Biochemist: The target is a CARDB domain-containing protein from Brevibacillus, possibly just one domain of it: MSERKHRTQIVRTTGILQNNLGVALTAHLDLVNLNNDPVEVRVQVLNWGNAVTQTNPVSTLLDITQTLLGNTRMAFNATVPASFHYEVRLSVGCNNDSEGDNVLLTTYGRTAVGGGQVVGLSVLDSQFQTVTVESCF

The starting binder is a nanobody: QVQLVESGGGLVQPGGSLRLSCAASGFSLSSQDPNWYRQVPGQGLEWVTSILGSGTTYYADSVKGRFTVSRDNPKSTVSLQMNSLKPEDTGVYYCMAFTHIPDDGFHWGQGTQVTVSS

This is the structural model for those sequences.
């Protein structure tokens, strides 16, 4: 009796971050697949702009769908304009099966000096929030 | 073997124009997000503009409307047209690129000096 045509996408998100004063050059995304099997992942970095109120992202800074091999780490980088609000999202496959629980993402802002982490723009995997959206990727 | 080389800097009067160029070699610029940064005397490194692989451009508020970034992927170059230059635009301008996929770090040019002075 399962109905599969009403598939919703489970997405993990940082919520809204701000690259205040342009201290970060990029958002660095560090992703690991702890499953034995490959999984398909989608990583997004969304530009929410600087308006006090913004409906929908202004634009997309990164949107990559990638097959991530089992027991494999991969990193992504995205430009984050100075002072813009942005959001990092992770989606794993469709229907949020148990494989998604074993894909971990940490993000941080990277500085020009040594490529170091920006305090306040670091979000560990456990700090991501899970949300449901209407459609799969 | 990856190189970025900036050119086009110089001395210019306030209100003048300059066109900077960044030549890339050792990789395909079409898969990169080129950026321009500047080092202003007495201040840290400041982001100026970005042009994404998609062609979408972003500008710092301080240069929006005066600067235009463009890319020529067949020639592996990125250009920065700077109009209505002000003394506060003085600095060393750096081209930077990175790949979206891992282990690349930032690729920086050596910089080109822009001086806006009477």
């Amino acid at each position: 009796m399962s109905e599969r045509k009403h598939r919703t996408q489970i997405v993990r998100t940082t919520g809204i971050l701000q690259n205040n004063l342009g201290v970060a050059l990029t958002a660095h995304l560090d992703l690991v697949n702890l499953n034995n099997d490959p999984v398909e992942v989608r990583v997004q970095v969304l530009n929410w702009g600087n308006a006090v109120t913004q409906t929908n992202p202004v634009s997309t800074l990164l949107d990559i769908t990638q097959t991530l091999l089992g027991n494999t780490r991969m990193a992504f980088n995205a430009t984050v304009p100075a002072s813009f609000h942005y959001e990092v999202r992770l989606s794993v496959g469709c229907n949020n099966d148990s494989e998604g629980d074993n894909v971990l993402l940490t993000t941080y802002g990277r500085t020009a000096v040594g490529g170091g982490q920006v305090v306040g723009l670091s979000v560990l995997d456990s700090q991501f929030q899970t949300v449901t959206v209407e459609s799969c990727f | 073997q990856v190189q970025l080389v900036e050119s086009g800097g110089g001395l210019v009067q306030p209100g003048g124009s300059l066109r900077l160029s960044c030549a890339a070699s050792g990789f395909s610029l079409s898969s990169q997000d080129p950026n321009w940064y500047r080092q202003v005397p007495g201040q840290g490194l400041e982001w100026v503009t970005s042009i994404l692989g998609s062609g979408t451009t972003y500008y710092a508020d301080s240069v929006k409307g005066r600067f235009t970034v463009s890319r020529d992927n067949p020639k592996s170059t990125v250009s920065l047209q700077m109009n209505s230059l002000k003394p506060e635009d003085t600095g060393v301008y750096y081209c930077m690129a990175f790949t979206h996929i891992p282990d690349d770090g930032f690729h920086w040019g050596q910089g080109t000096q822009v001086t806006v002075s009477s």

Structural biologist: Nothing here is measured in a lab, so every structure is a prediction and every outcome reflects a computed score for the interface.

Biochemist: Numbering straight along each chain, take F98W in the nanobody's CDR3. What does F98 touch?

Structural biologist: The model cannot place the starting design reliably, so I can't assign it contacts. The variant is predicted to bind more weakly. With the bulkier tryptophan the placement remains uncertain, leaving no structural explanation.

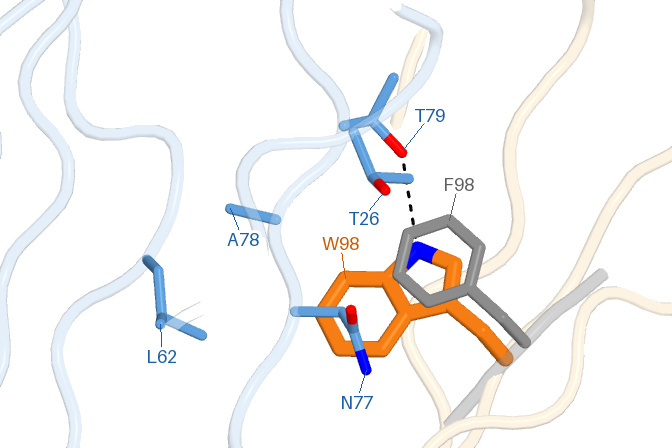
F98W is shown near target T26, N77, A78 and T79, with the old side chain in gray, the new one in orange and target residues in blue. Only one of the repeated predictions is pictured each time, with dashes for its possible hydrogen bonds; the description keeps to bonds found in a majority of the models.

Biochemist: What about H100L, two residues along the same loop?

Structural biologist: H100 has no known partners either. Trading its polar ring for a hydrophobic side chain is inferior by the score, and the binder still finds no convincing position.

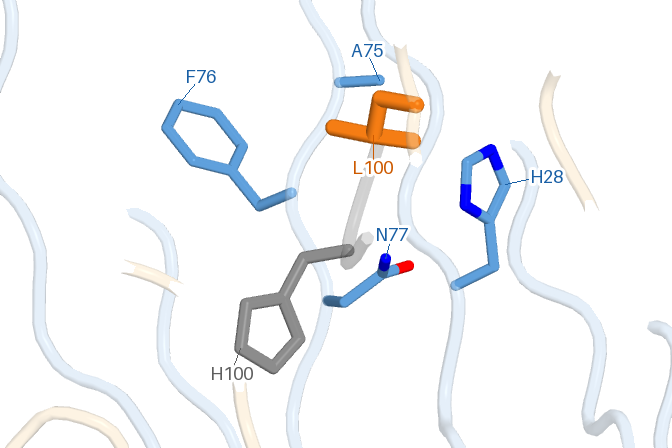
H100L appears with target H28, A75, F76 and N77, the old binder overlaid on the new pose.

Biochemist: Suppose the binder's F98, with its contacts unknown, becomes aliphatic through F98L?

Structural biologist: That variant is less likely to bind, by the model, and its docking is unresolved. Neither a larger nor a smaller hydrophobic residue matches phenylalanine so far.

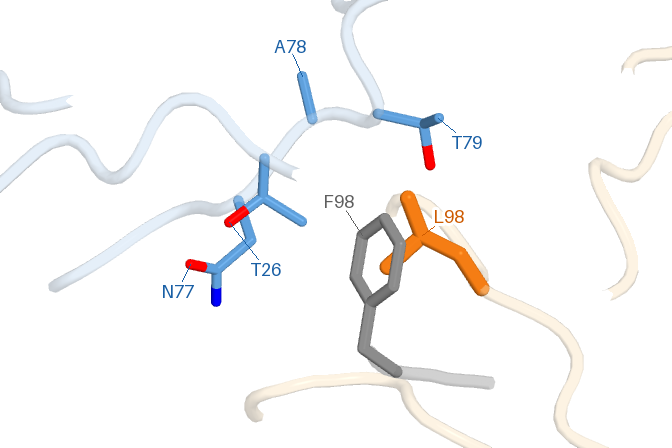
F98L is drawn with target T26, N77, A78 and T79.

Biochemist: How does L52P in CDR2 fare?

Structural biologist: I can't say what L52 touches in this design. Binding is predicted to be weaker with proline. It removes a backbone NH and might distort the loop, but no trustworthy complex emerges to support that guess.

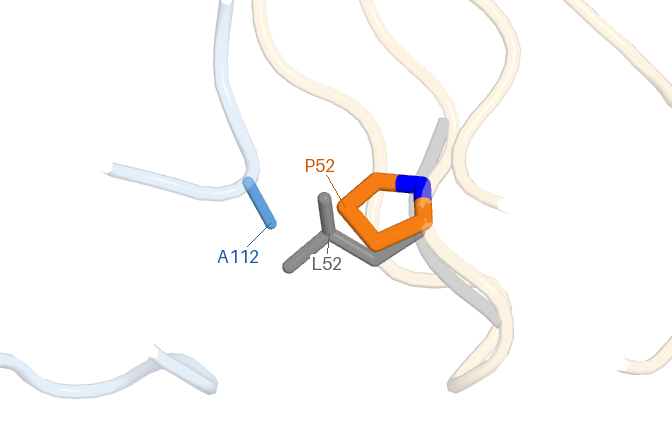
L52P is shown beside target A112, with the old binder superimposed on the new pose.

Biochemist: And D33E, in CDR1?

Structural biologist: D33's surroundings are equally uncertain. The variant is about level by the score. It keeps the negative charge and adds one methylene, which does nothing to settle where the binder sits.

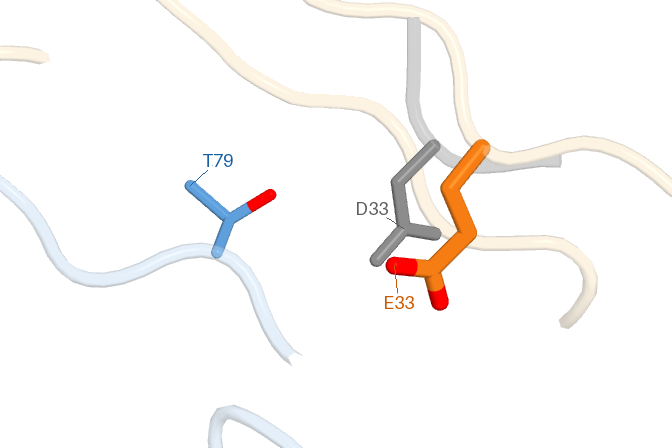
D33E appears next to target T79.

Biochemist: F106D replaces an aromatic ring in CDR3 with a charge. What happens?

Structural biologist: F106 has no dependable contacts to go on. By the model, the variant is less likely to bind. Losing hydrophobic surface could be the cause, although the arrangement of the two proteins stays in doubt.

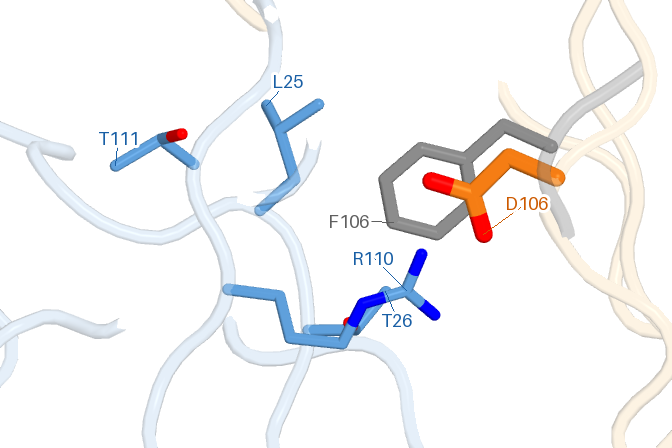
F106D is drawn with target L25, T26, R110 and T111.

Biochemist: What does Y58N do in CDR2?

Structural biologist: Y58 cannot be located against the target yet. The smaller, polar asparagine is inferior by the score and gives no reliable pose to explain why. The starting design remains the current lead.

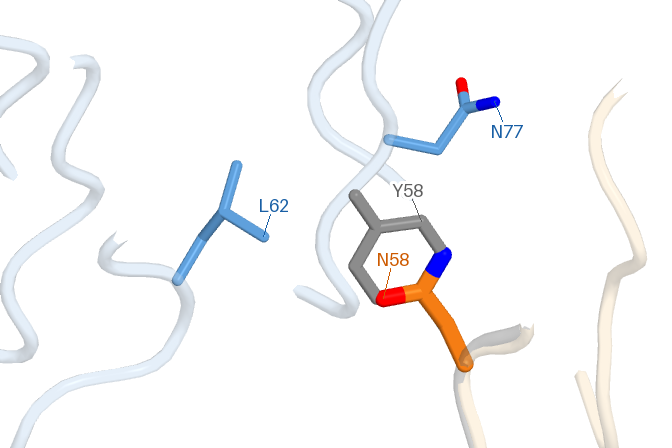
Y58N is shown with target L62 and N77, the old binder laid over the new pose.

Biochemist: Back in CDR3, what about P102G?

Structural biologist: P102's partners are likewise unknown. This variant is predicted to bind far more tightly and becomes the current lead. The complex is now well defined: G102 makes a backbone-to-backbone hydrogen bond with target A75, and its backbone also bonds to target N77. Proline has a constrained backbone and no amide hydrogen to donate. Glycine supplies both flexibility and an NH, which probably lets CDR3 line up along that target strand.

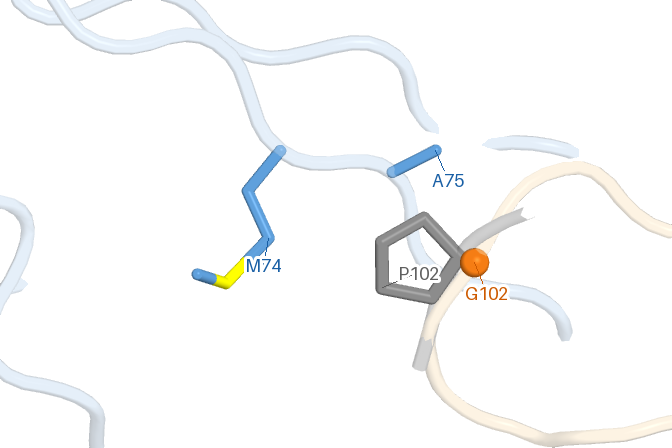
P102G appears beside target M74 and A75.

Biochemist: With P102G carried forward, how does Y58W compare?

Structural biologist: In the current lead, Y58 hydrogen-bonds to target S59 and rests against L61, P81 and F84. The mutation makes binding less likely, by the model. Tryptophan keeps P81 and F84 but loses the S59 bond and the L61 packing. Its larger ring system may fit this patch poorly.

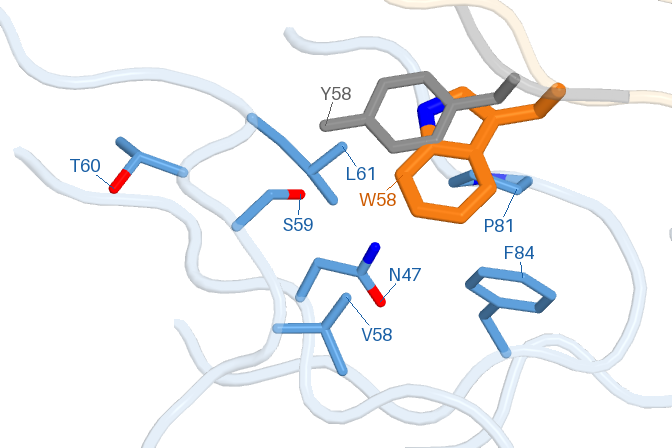
Y58W is drawn among target N47, S59, L61, P81 and F84.

Biochemist: And Y58L, replacing that same tyrosine and its contacts with target S59, L61, P81 and F84?

Structural biologist: It is superior by the score, so the current lead now carries P102G and Y58L. Leucine only grazes target N47, S59, L61 and P81, so the contacts don't explain the gain. They do suggest that the S59 bond is dispensable. A modest hydrophobic side chain may suit the site, which would fit the poorer results for both tryptophan and, in the starting design, asparagine.

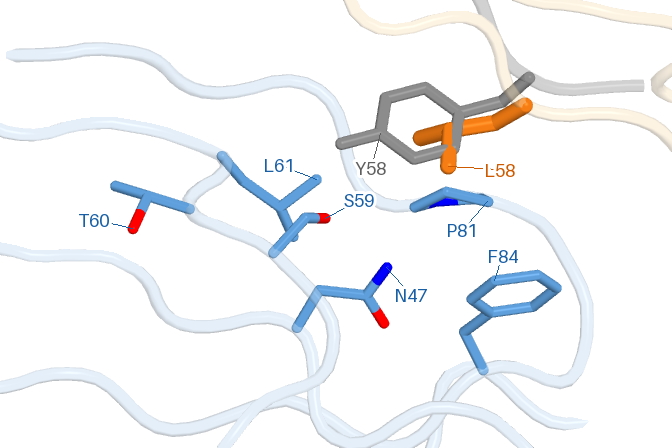
Y58L is shown with target N47, S59, L61, P81 and F84.

Biochemist: What does D104T change in CDR3?

Structural biologist: D104 just brushes target R110. Predicted binding is essentially unchanged, and the current lead keeps aspartate. T104 forms a hydrogen bond to R110 through its backbone. The negative charge apparently contributes little here, despite the nearby arginine, and the new bond brings no net benefit.

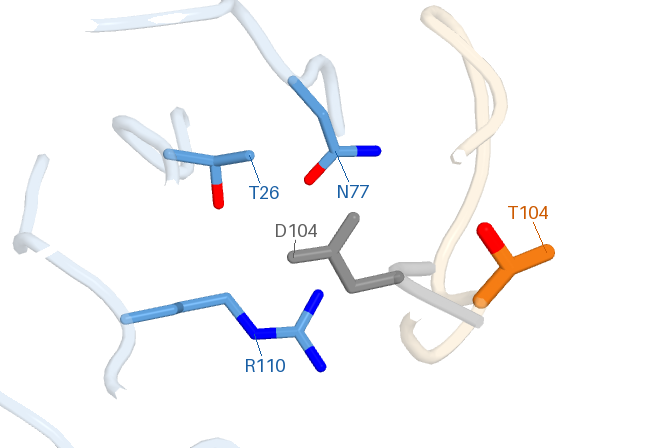
D104T appears with target T26, N77 and R110.

Biochemist: G53A adds a methyl group in CDR2. Is that position at the interface?

Structural biologist: G53 makes no persistent contact with the target. The variant is about as likely to bind, by the model, and isn't retained. Alanine doesn't engage the target either. Elsewhere, the binder's H100 loses a hydrogen bond to the backbone of target N77, seemingly at little cost.

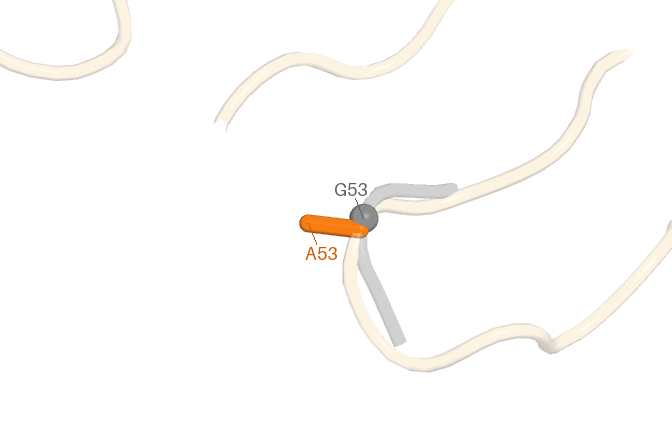
G53A is shown with no target residue near enough to draw.

Biochemist: What does H100L do when made in the current lead?

Structural biologist: Here H100 lies against target L62 and bonds to the backbone of N77 through both its side chain and its main chain. The score hardly moves, so histidine stays. Leucine preserves only the main-chain bond, which suggests that this is the part that matters in this pose. The same mutation is unfavorable in the starting design, so its effect seems to depend on the rest of the binder.

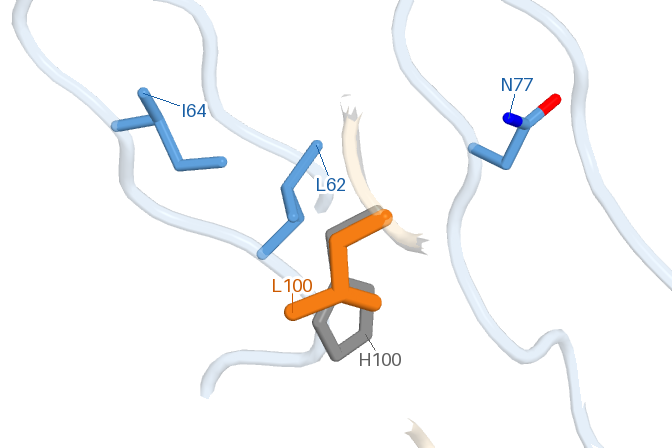
H100L is drawn with target L62, I64 and N77.

Biochemist: F98Y adds a hydroxyl to the binder's ring. Where does that ring sit now?

Structural biologist: F98 nestles against target T26, N77, A78 and T79. The variant is predicted to bind more weakly. Tyrosine keeps that packing and hydrogen-bonds to both the side chain and backbone of T79, while the binder's N35 gains a bond to T79 too. However, the binder's D33 loses its bond to T79, and L52 loses its packing there. The hydroxyl probably rearranges a well-fitted cluster, and the new bonds don't compensate.

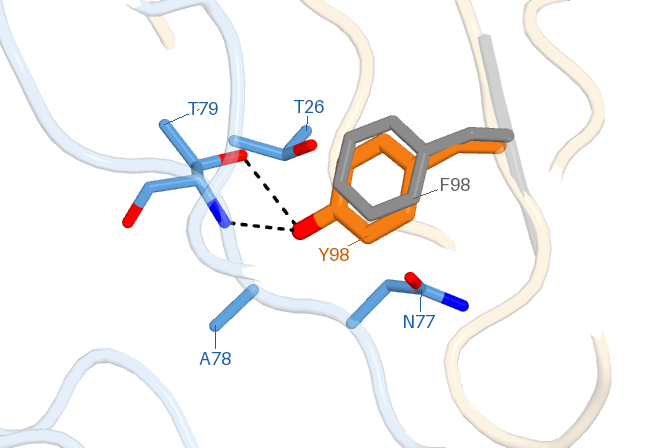
F98Y is shown against target T26, N77, A78 and T79.

Biochemist: What about trimming a carbon from CDR3 with I101V?

Structural biologist: I101 sits on a hydrophobic patch formed by target I64, M74 and F76. The variant is neither superior nor inferior by the score, and isoleucine stays. Valine no longer reaches I64 but still covers M74 and F76, which appears to be enough.

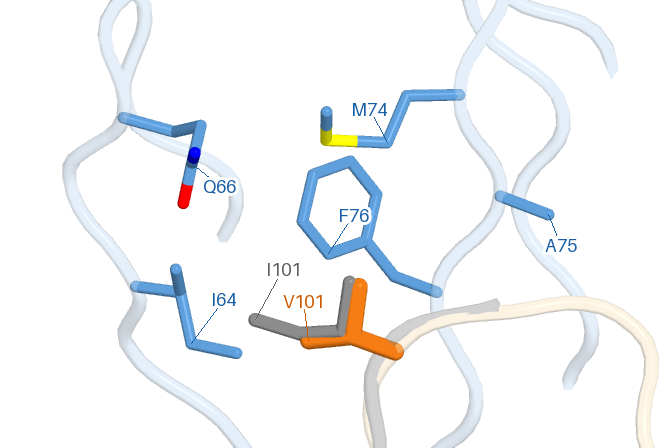
I101V appears with target I64, M74 and F76.

Biochemist: How does F98M fare, with a flexible chain replacing the ring that meets target T26, N77, A78 and T79?

Structural biologist: By the model, it is less likely to bind. Methionine keeps the last three but misses T26. The binder's D33 and L52 again lose their hold on T79, and H100 loses its side-chain bond to N77. Since tryptophan, leucine and tyrosine also fall short, I infer that phenylalanine's particular size and nonpolar shape fit the site and help position its neighbors.

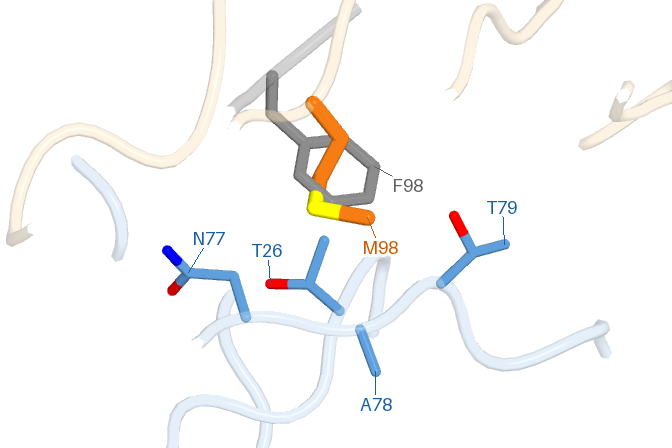
F98M is drawn against target T26, N77, A78 and T79.

Biochemist: And F106L in CDR3?

Structural biologist: F106 spreads across target L25, T26, R110, T111 and A112. The variant is predicted to bind about as tightly, leaving the current lead in place. Leucine retains only L25. Taken with the unfavorable aspartate in the starting design, that suggests hydrophobic cover for L25 matters more than the ring's wider reach.

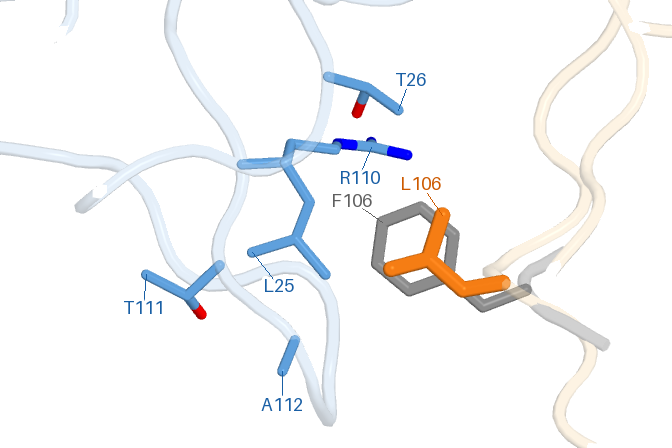
F106L is shown with target L25, T26, R110, T111 and A112.

Biochemist: D103G removes a charge from CDR3. What is that charge near?

Structural biologist: D103 forms a salt bridge with target R73 but also lies close to the negatively charged target D30. The variant is about even by the score and isn't kept. Glycine gives up both interactions and makes a backbone hydrogen bond to target N77. The lost attraction may be offset by the relieved repulsion and the new bond.

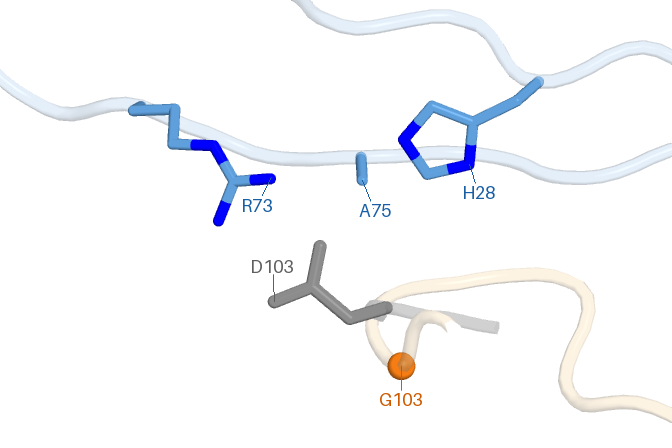
D103G appears with target H28, R73 and A75.

Biochemist: Which design is best overall?

Structural biologist: The one carrying P102G and Y58L. It has a confidently modelled interface and is predicted to bind far more tightly than the start, with the large step coming from P102G.

Its sequence is: QVQLVESGGGLVQPGGSLRLSCAASGFSLSSQDPNWYRQVPGQGLEWVTSILGSGTTLYADSVKGRFTVSRDNPKSTVSLQMNSLKPEDTGVYYCMAFTHIGDDGFHWGQGTQVTVSS

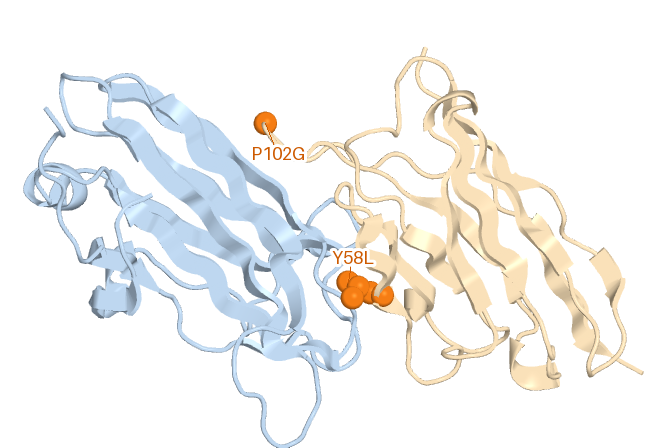
The whole final complex is shown with the target in pale blue, the binder in pale orange and the positions changed from the start, G102 and L58, as orange spheres.

Biochemist: So what does this target want from a binder?

Structural biologist: The predictions favor a CDR3 that can hydrogen-bond through its backbone to the target strand around A75 and N77. Binder positions 99, 100 and 102 do this, and glycine is strongly preferred over proline at 102. They also favor phenylalanine at 98, lying against target T26 and N77 through T79, while the binder's D33 and L52 hold T79.

Hydrophobic contacts surround that core. Isoleucine or valine at binder position 101 covers target M74 and F76. Phenylalanine or leucine at 106 meets target L25, as do the binder's Y37, M96 and W108, and framework W47 rests on target P81 and A82. At binder position 58, leucine is preferred to the larger aromatics, while the acidic side chains at 103 and 104 each look optional.

The predictions argue against replacing F98 or putting tryptophan at 58. With less certainty, because those comparisons lack a reliable pose, they also disfavor proline at 52, asparagine at 58 and aspartate at 106. An added hydrogen bond is not favored for its own sake, especially when it disturbs the existing contacts around target T79.